# Substitutions in a minibinder against RNA polymerase subunit sigma-24

The target is RNA polymerase subunit sigma-24, possibly a single domain of it.

Target sequence: MHEGPKIGLQLVENLGKKNELDADYLFHATKADLLLRMGDSHNAEAPYHQAISLSENVRETEFLRIKLEEVSNHRLVH

Starting design, an 88-residue minibinder: SAAEAAKEIAEIAEEILNSIPEDEDPDIIQSPEDNVKFIKKILKIIEKKEEEASSSSSSTAIEARLLLILAYLALLNLIEIIYLARNN

Predicted starting complex, target first:
Amino acid sequence: MHEGPKIGLQLVENLGKKNELDADYLFHATKADLLLRMGDSHNAEAPYHQAISLSENVRETEFLRIKLEEVSNHRLVH
Amino acid sequence: SAAEAAKEIAEIAEEILNSIPEDEDPDIIQSPEDNVKFIKKILKIIEKKEEEASSSSSSTAIEARLLLILAYLALLNLIEIIYLARNN
Repeated sequence: MHEGPKIGLQLVENLGKKNELDADYLFHATKADLLLRMGDSHNAEAPYHQAISLSENVRETEFLRIKLEEVSNHRLVH
Repeated sequence: SAAEAAKEIAEIAEEILNSIPEDEDPDIIQSPEDNVKFIKKILKIIEKKEEEASSSSSSTAIEARLLLILAYLALLNLIEIIYLARNN
């Protein structure tokens, strides 16, 4: 049995670097979305933060913060 | 193929972008143009990989499929942006 999600994440990160995608904030936002869809919400927070860091637009930053809050709320027990 | 699928994704993304009025709705939070540009960048990378991989590399095929998944997620994000803009 292979550890598909971890191997997939490594490949995404490698592709981002070798194709110069990792400077685009959408690469990180899309990576985070992929992680959420794979059920790895814990590891999705850092890519959303990176996307926010690279974004130069207040509207885009606000959208990314909404997505980040959704990840955090998914963990609320209340 | 991955390149053919990525082309379809890029065409759909452009069609969605062209359906947005020129006076952008102030409720559009994220730039739909950025999503289309990102998808097109991915398409070019996939096309280059498939040209280079004509014969043998399964690793290159896996990379192309992963890039296709990223392009698809960017398309879904574009659809979400339009949906949110219309429901504000």

The site is mostly helical. It combines hydrophobic target residues, including Leu15, Leu21, Leu26, Phe27 and Phe63, with charged ones such as Lys18, Arg37 and Glu60. The binder meets it with helices 2 and 3. All structures and binding changes are computed predictions, not laboratory measurements.

## 1. Mutant I29Q/E63Y

This mutant has far lower predicted affinity than the starting design. Originally, binder Ile29 rests against target Phe63, while binder Glu63 touches target Leu15 and forms a salt bridge with Lys18. The mutant cannot be placed reliably, so lost hydrophobic contact and charge pairing are only inferred causes.

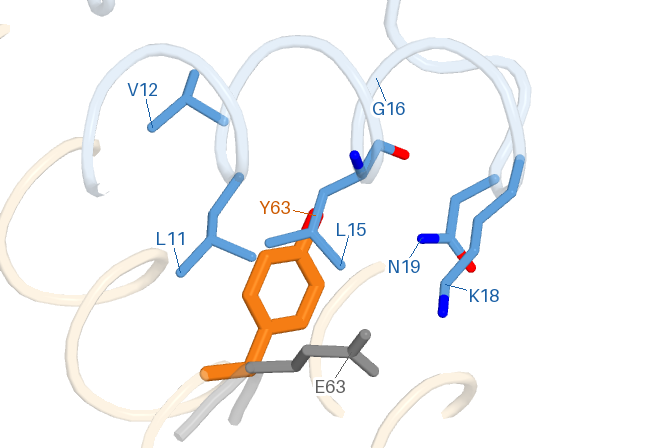
E63Y is overlaid on the earlier pose near target Leu15 and Lys18, with the old side chain gray, the new one orange and target residues blue. In every panel, a dashed line is a polar contact in that particular model; the text counts only contacts that most of the models share.

## 2. Mutant K49L/L73S

With K49L and L73S swapped in, the design is predicted to bind far more weakly. Replacing binder Lys49 removes a like charge near target Lys18, but serine is probably too small to cover target Thr30, Leu34 and Arg37 as binder Leu73 does. No dependable complex emerges to confirm this.

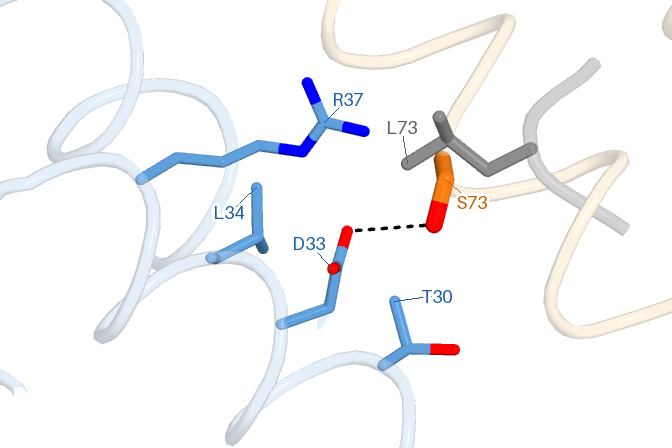
L73S is shown with target Thr30, Leu34 and Arg37.

## 3. Mutant F38H/L73M

The modelled effect of F38H and L73M is to weaken binding greatly, leaving the binder's position uncertain. Binder Phe38 sits among target Leu21, Leu26 and Phe27, a patch that may suit polar histidine poorly. Methionine could also disturb the fit of binder position 73.

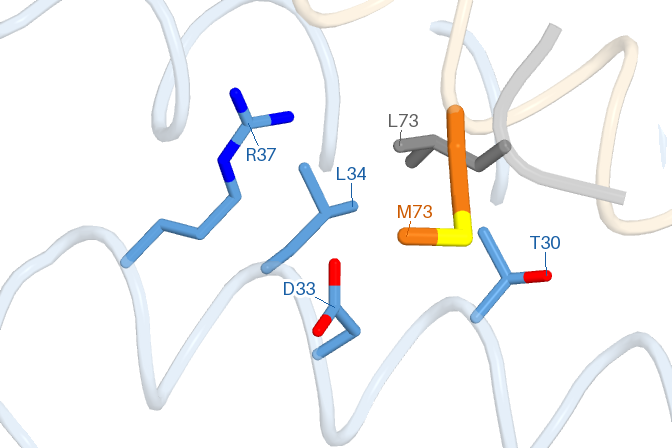
L73M is shown with target Thr30, Leu34 and Arg37.

## 4. Mutant D34F/I45F

D34F and I45F are expected to make the binder far looser. Binder Asp34 hydrogen-bonds to target Tyr25, and binder Ile45 lies against target Asn19 and Leu21. Phenylalanine cannot make that bond and may crowd the second site, although the new contacts are unresolved.

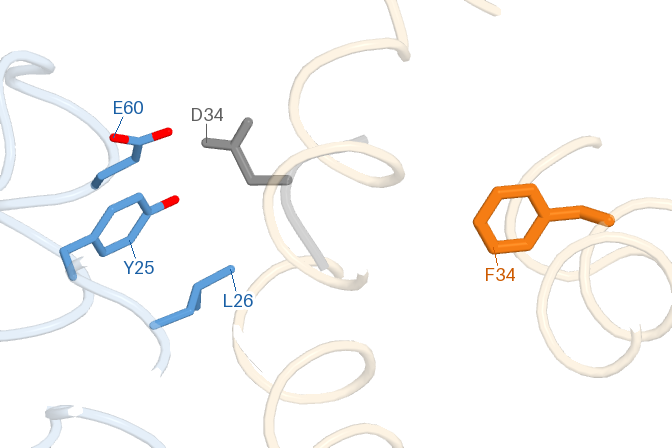
D34F is overlaid on the earlier pose near target Tyr25, Leu26 and Glu60.

## 5. Mutant I29Q/K49W

For this mutant, predicted binding strength shrinks sharply, and no reliable arrangement is found. Glutamine again replaces a hydrophobic neighbour of target Phe63, while tryptophan adds bulk near target Lys18. Either could be responsible.

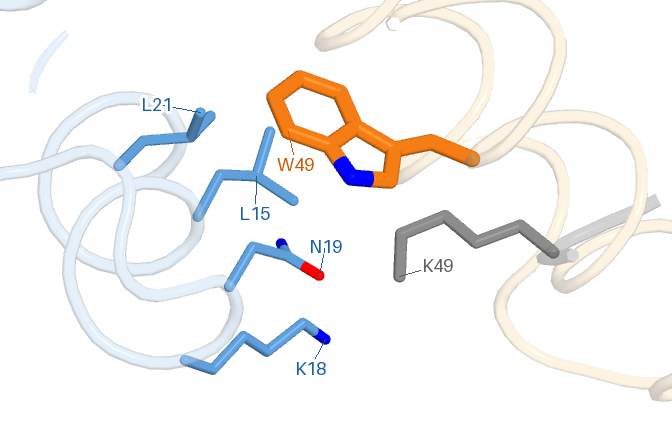
K49W is overlaid on the earlier pose near target Lys18 and Asn19.

## 6. Mutant Q30E/A61S

Computed affinity is far lower with Q30E and A61S. Binder Gln30 only grazes the target and binder Ala61 makes no lasting contact, so the old contacts explain little. Repulsion from target Glu60 is plausible, but the mutant's placement is too uncertain to tell.

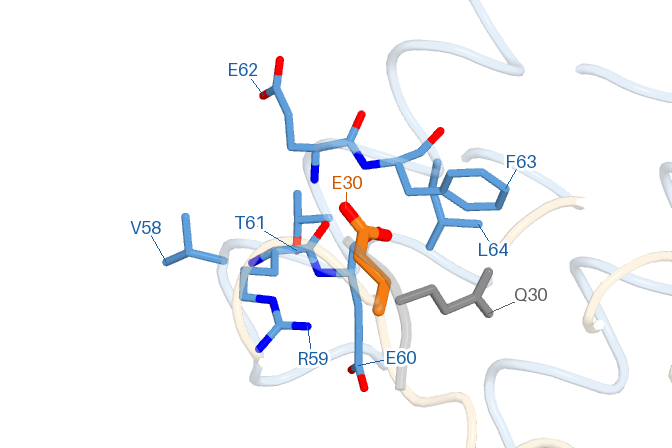
Q30E is overlaid on the earlier pose near target Glu60 and Phe63.

## 7. Mutant E63I/L66Y

Introducing E63I and L66Y yields a much weaker predicted binder with no settled orientation, so the starting design remains the best so far. Isoleucine cannot pair with target Lys18. Tyrosine may be too large where binder Leu66 meets target Leu11, Val12 and Leu15.

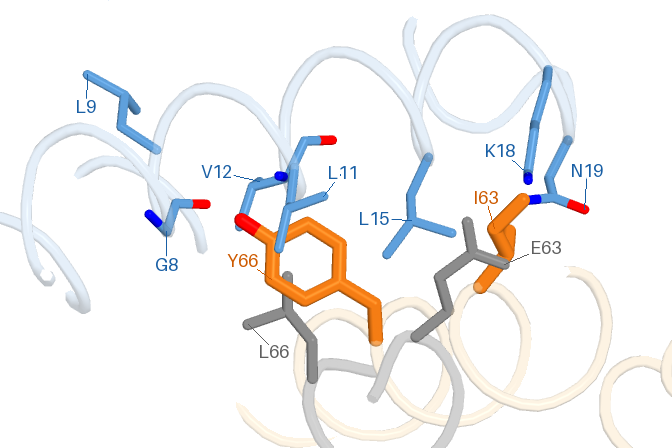
L66Y and E63I are overlaid on the earlier pose near target Leu11, Val12, Leu15 and Lys18.

## 8. Mutant I46L/L70M

Together, I46L and L70M strengthen predicted binding, and both are carried forward. Binder position 46 has no steady target contact before or after. Binder Met70 keeps leucine's contacts with target Phe27 and Thr30 and also reaches Val12, perhaps through its longer, flexible side chain. Elsewhere, binder Gln30 meets target Asn57, and binder Asn77 hydrogen-bonds to target Glu60. Neither substitution is tested alone.

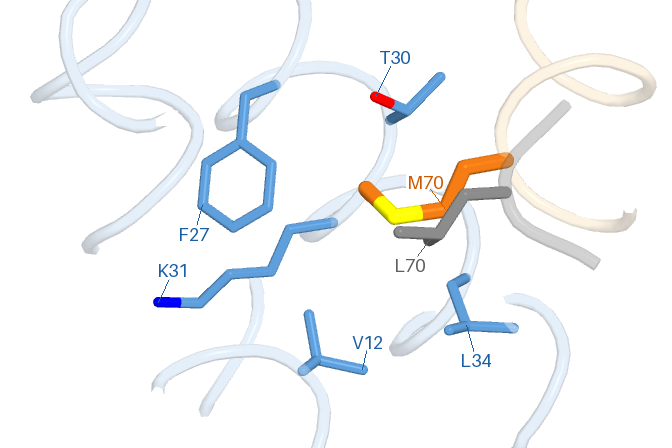
L70M is shown with target Val12, Phe27 and Thr30.

## 9. Mutant Q30S/E63D

Q30S and E63D are predicted to make binding far looser than in the best design so far. Both shorten a side chain, possibly putting target Asn57 beyond the reach of binder position 30, and target Lys18 beyond that of position 63. The new contacts cannot be assigned.

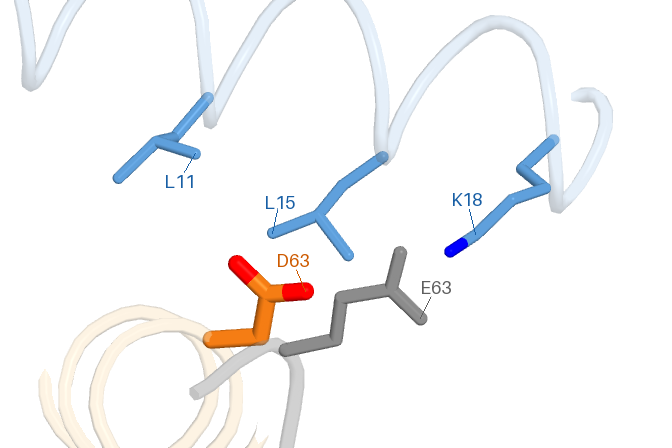
E63D is shown with target Leu11, Leu15 and Lys18.

## 10. Mutant F38Y/L73Y

For this mutant, modelled binding strength falls steeply. Binder Tyr38 keeps target Asp24, Leu26 and Phe27 as neighbours and trades Thr30 for Leu21, while binder Tyr73 retains leucine's partners. These contacts do not explain the loss, though burying hydroxyl groups or extra bulk may be costly.

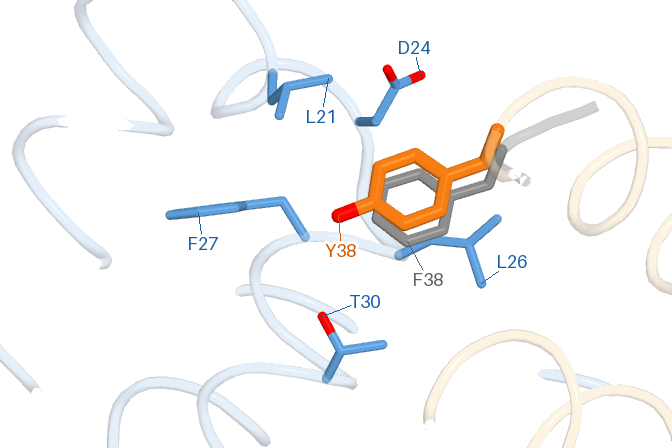
F38Y is shown with target Leu21, Asp24, Leu26 and Phe27.

## 11. Mutant D34R/I69Q

This mutant has higher predicted affinity and becomes the best design so far. Binder Arg34 exchanges aspartate's contact with target Tyr25 for salt bridges to Glu56 and Glu60, suggesting that a positive charge suits this acidic patch. Binder Gln69 settles against target Leu34, which isoleucine only brushed, so the credit may be shared. Hydrogen bonds also appear from binder Asp27 and Gln30 to target Asn57, and from binder Lys41 to the backbone of target Glu20, while some other polar contacts lapse.

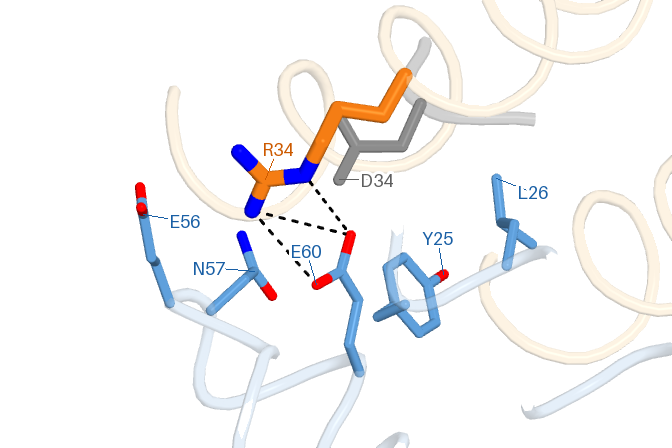
D34R is shown with target Tyr25, Glu56 and Glu60.

## 12. Mutant I45T/L84E

With I45T and L84E in place, the design ends up a weaker predicted binder. Binder Thr45 still touches target Asn19 but loses Leu21. Binder Glu84 gives up leucine's contacts with target Phe63 and Ile66. Both polar replacements appear poorly matched to these hydrophobic surfaces.

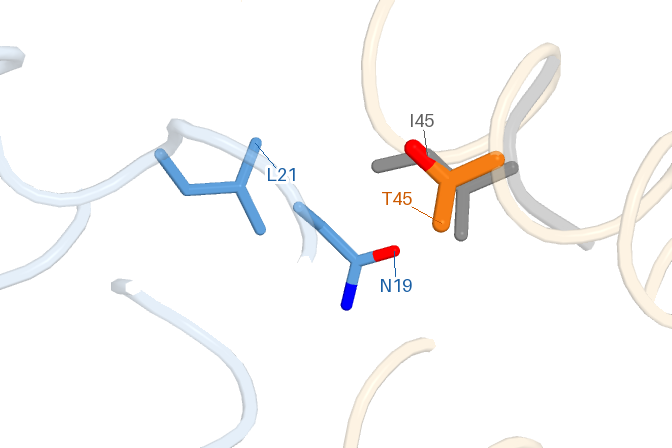
I45T is shown with target Asn19 and Leu21.

## 13. Mutant D27F/M70F

The computed effect of D27F and M70F is to weaken binding. Binder Phe27 lies against target Arg59 and Glu60 but loses the backbone hydrogen bond to Asn57. Binder Phe70 touches target Val12 and Lys31 as well as Phe27 and Thr30. The rings may displace their neighbours, since binder Ser31 loses its hydrogen bond to target Glu60.

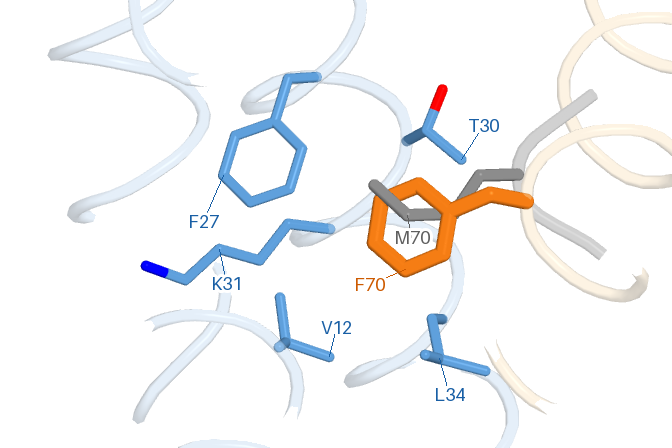
M70F is shown with target Val12, Phe27, Thr30 and Lys31.

## 14. Mutant N35Y/L67A

N35Y and L67A are expected to make the binder looser. Binder Tyr35 touches target Leu26 as asparagine does, whereas binder Ala67 scarcely reaches target Leu15, probably leaving a gap that leucine fills. The salt bridge from binder Arg34 to target Glu60 also disappears.

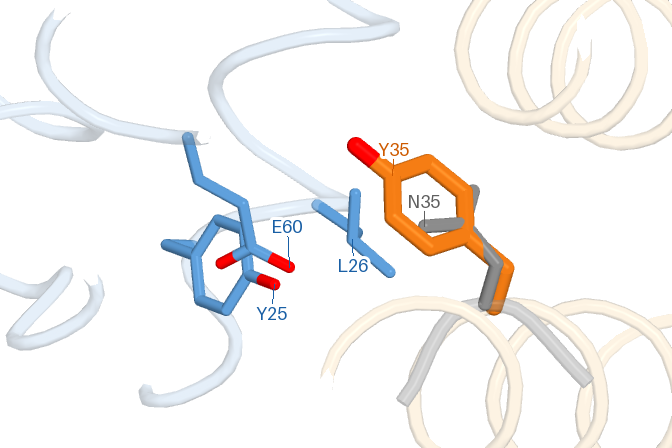
N35Y is shown with target Tyr25, Leu26 and Glu60.

## 15. Mutant D27N/K41L

For this mutant, predicted binding strength declines. Binder Asn27 preserves the backbone hydrogen bond to target Asn57. Binder Leu41 stays against target Leu21 but cannot make lysine's hydrogen bond to the backbone of Glu20. That loss may matter, as may removing a negative charge near target Arg59.

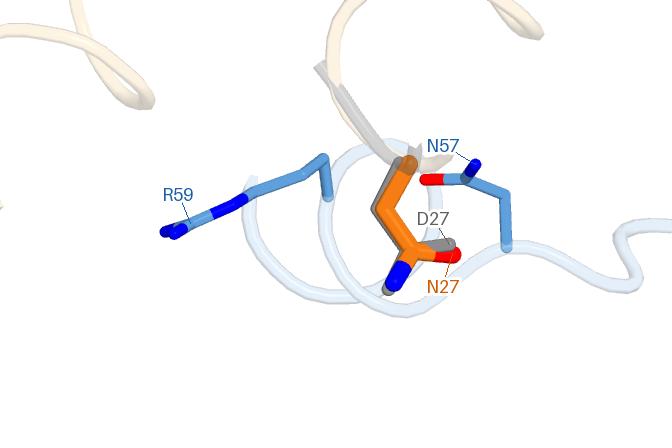
D27N is shown with target Asn57 and Arg59.

## 16. Mutant I28L/L66I

Predicted affinity is higher with I28L and L66I, and both are kept. Binder Leu28 largely withdraws from target Arg59, while binder Ile66 retains leucine's contacts with target Leu11, Val12 and Leu15. These local contacts do not explain the gain. A small repositioning may contribute, as binder Arg34 now touches target Tyr25 and binder Asn77 hydrogen-bonds to it.

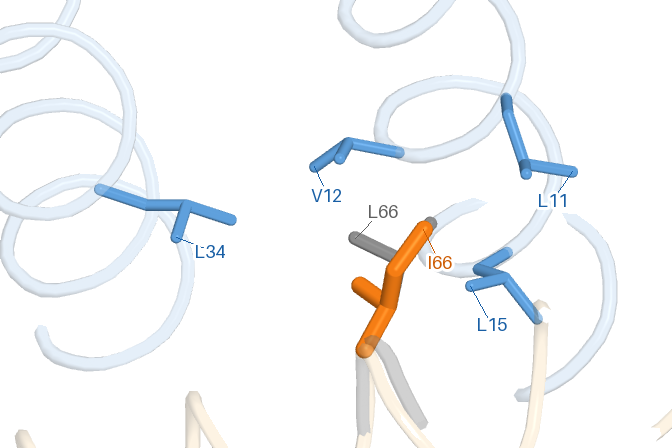
L66I is shown with target Leu11, Val12 and Leu15.

## What the target favors

The best design overall carries I28L, D34R, I46L, L66I, I69Q and L70M, and is predicted to bind far better than the starting design.

Final sequence: SAAEAAKEIAEIAEEILNSIPEDEDPDLIQSPERNVKFIKKILKILEKKEEEASSSSSSTAIEARILLQMAYLALLNLIEIIYLARNN

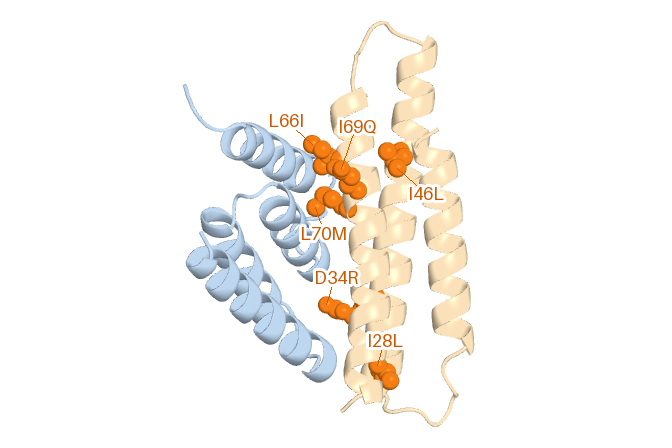
The final complex shows the target in pale blue and the binder in pale orange, with side chains that differ from the start as orange spheres.

Because every substitution is tested in a pair, preferences at single positions are inferences. The predictions favor a hydrophobic binder face: Phe38 against target Leu26 and Phe27, Ile45 against target Leu21, Ile66 and Leu67 against target Leu15, Met70 and Leu73 around target Thr30, and Leu84 against target Phe63 and Ile66.

Around this face, they favor complementary polar side chains with enough reach: binder Arg34 for target Glu60, binder Glu63 for target Lys18, binder Asp27 and Gln30 for target Asn57, and binder Lys41 for the backbone of target Glu20.

The predictions disfavor mutants that shrink the hydrophobic anchors, make them polar, or put aromatic rings at binder positions 45, 66, 70 or 73. Modest changes in shape can accompany better predicted binding, but additional contacts alone do not ensure it.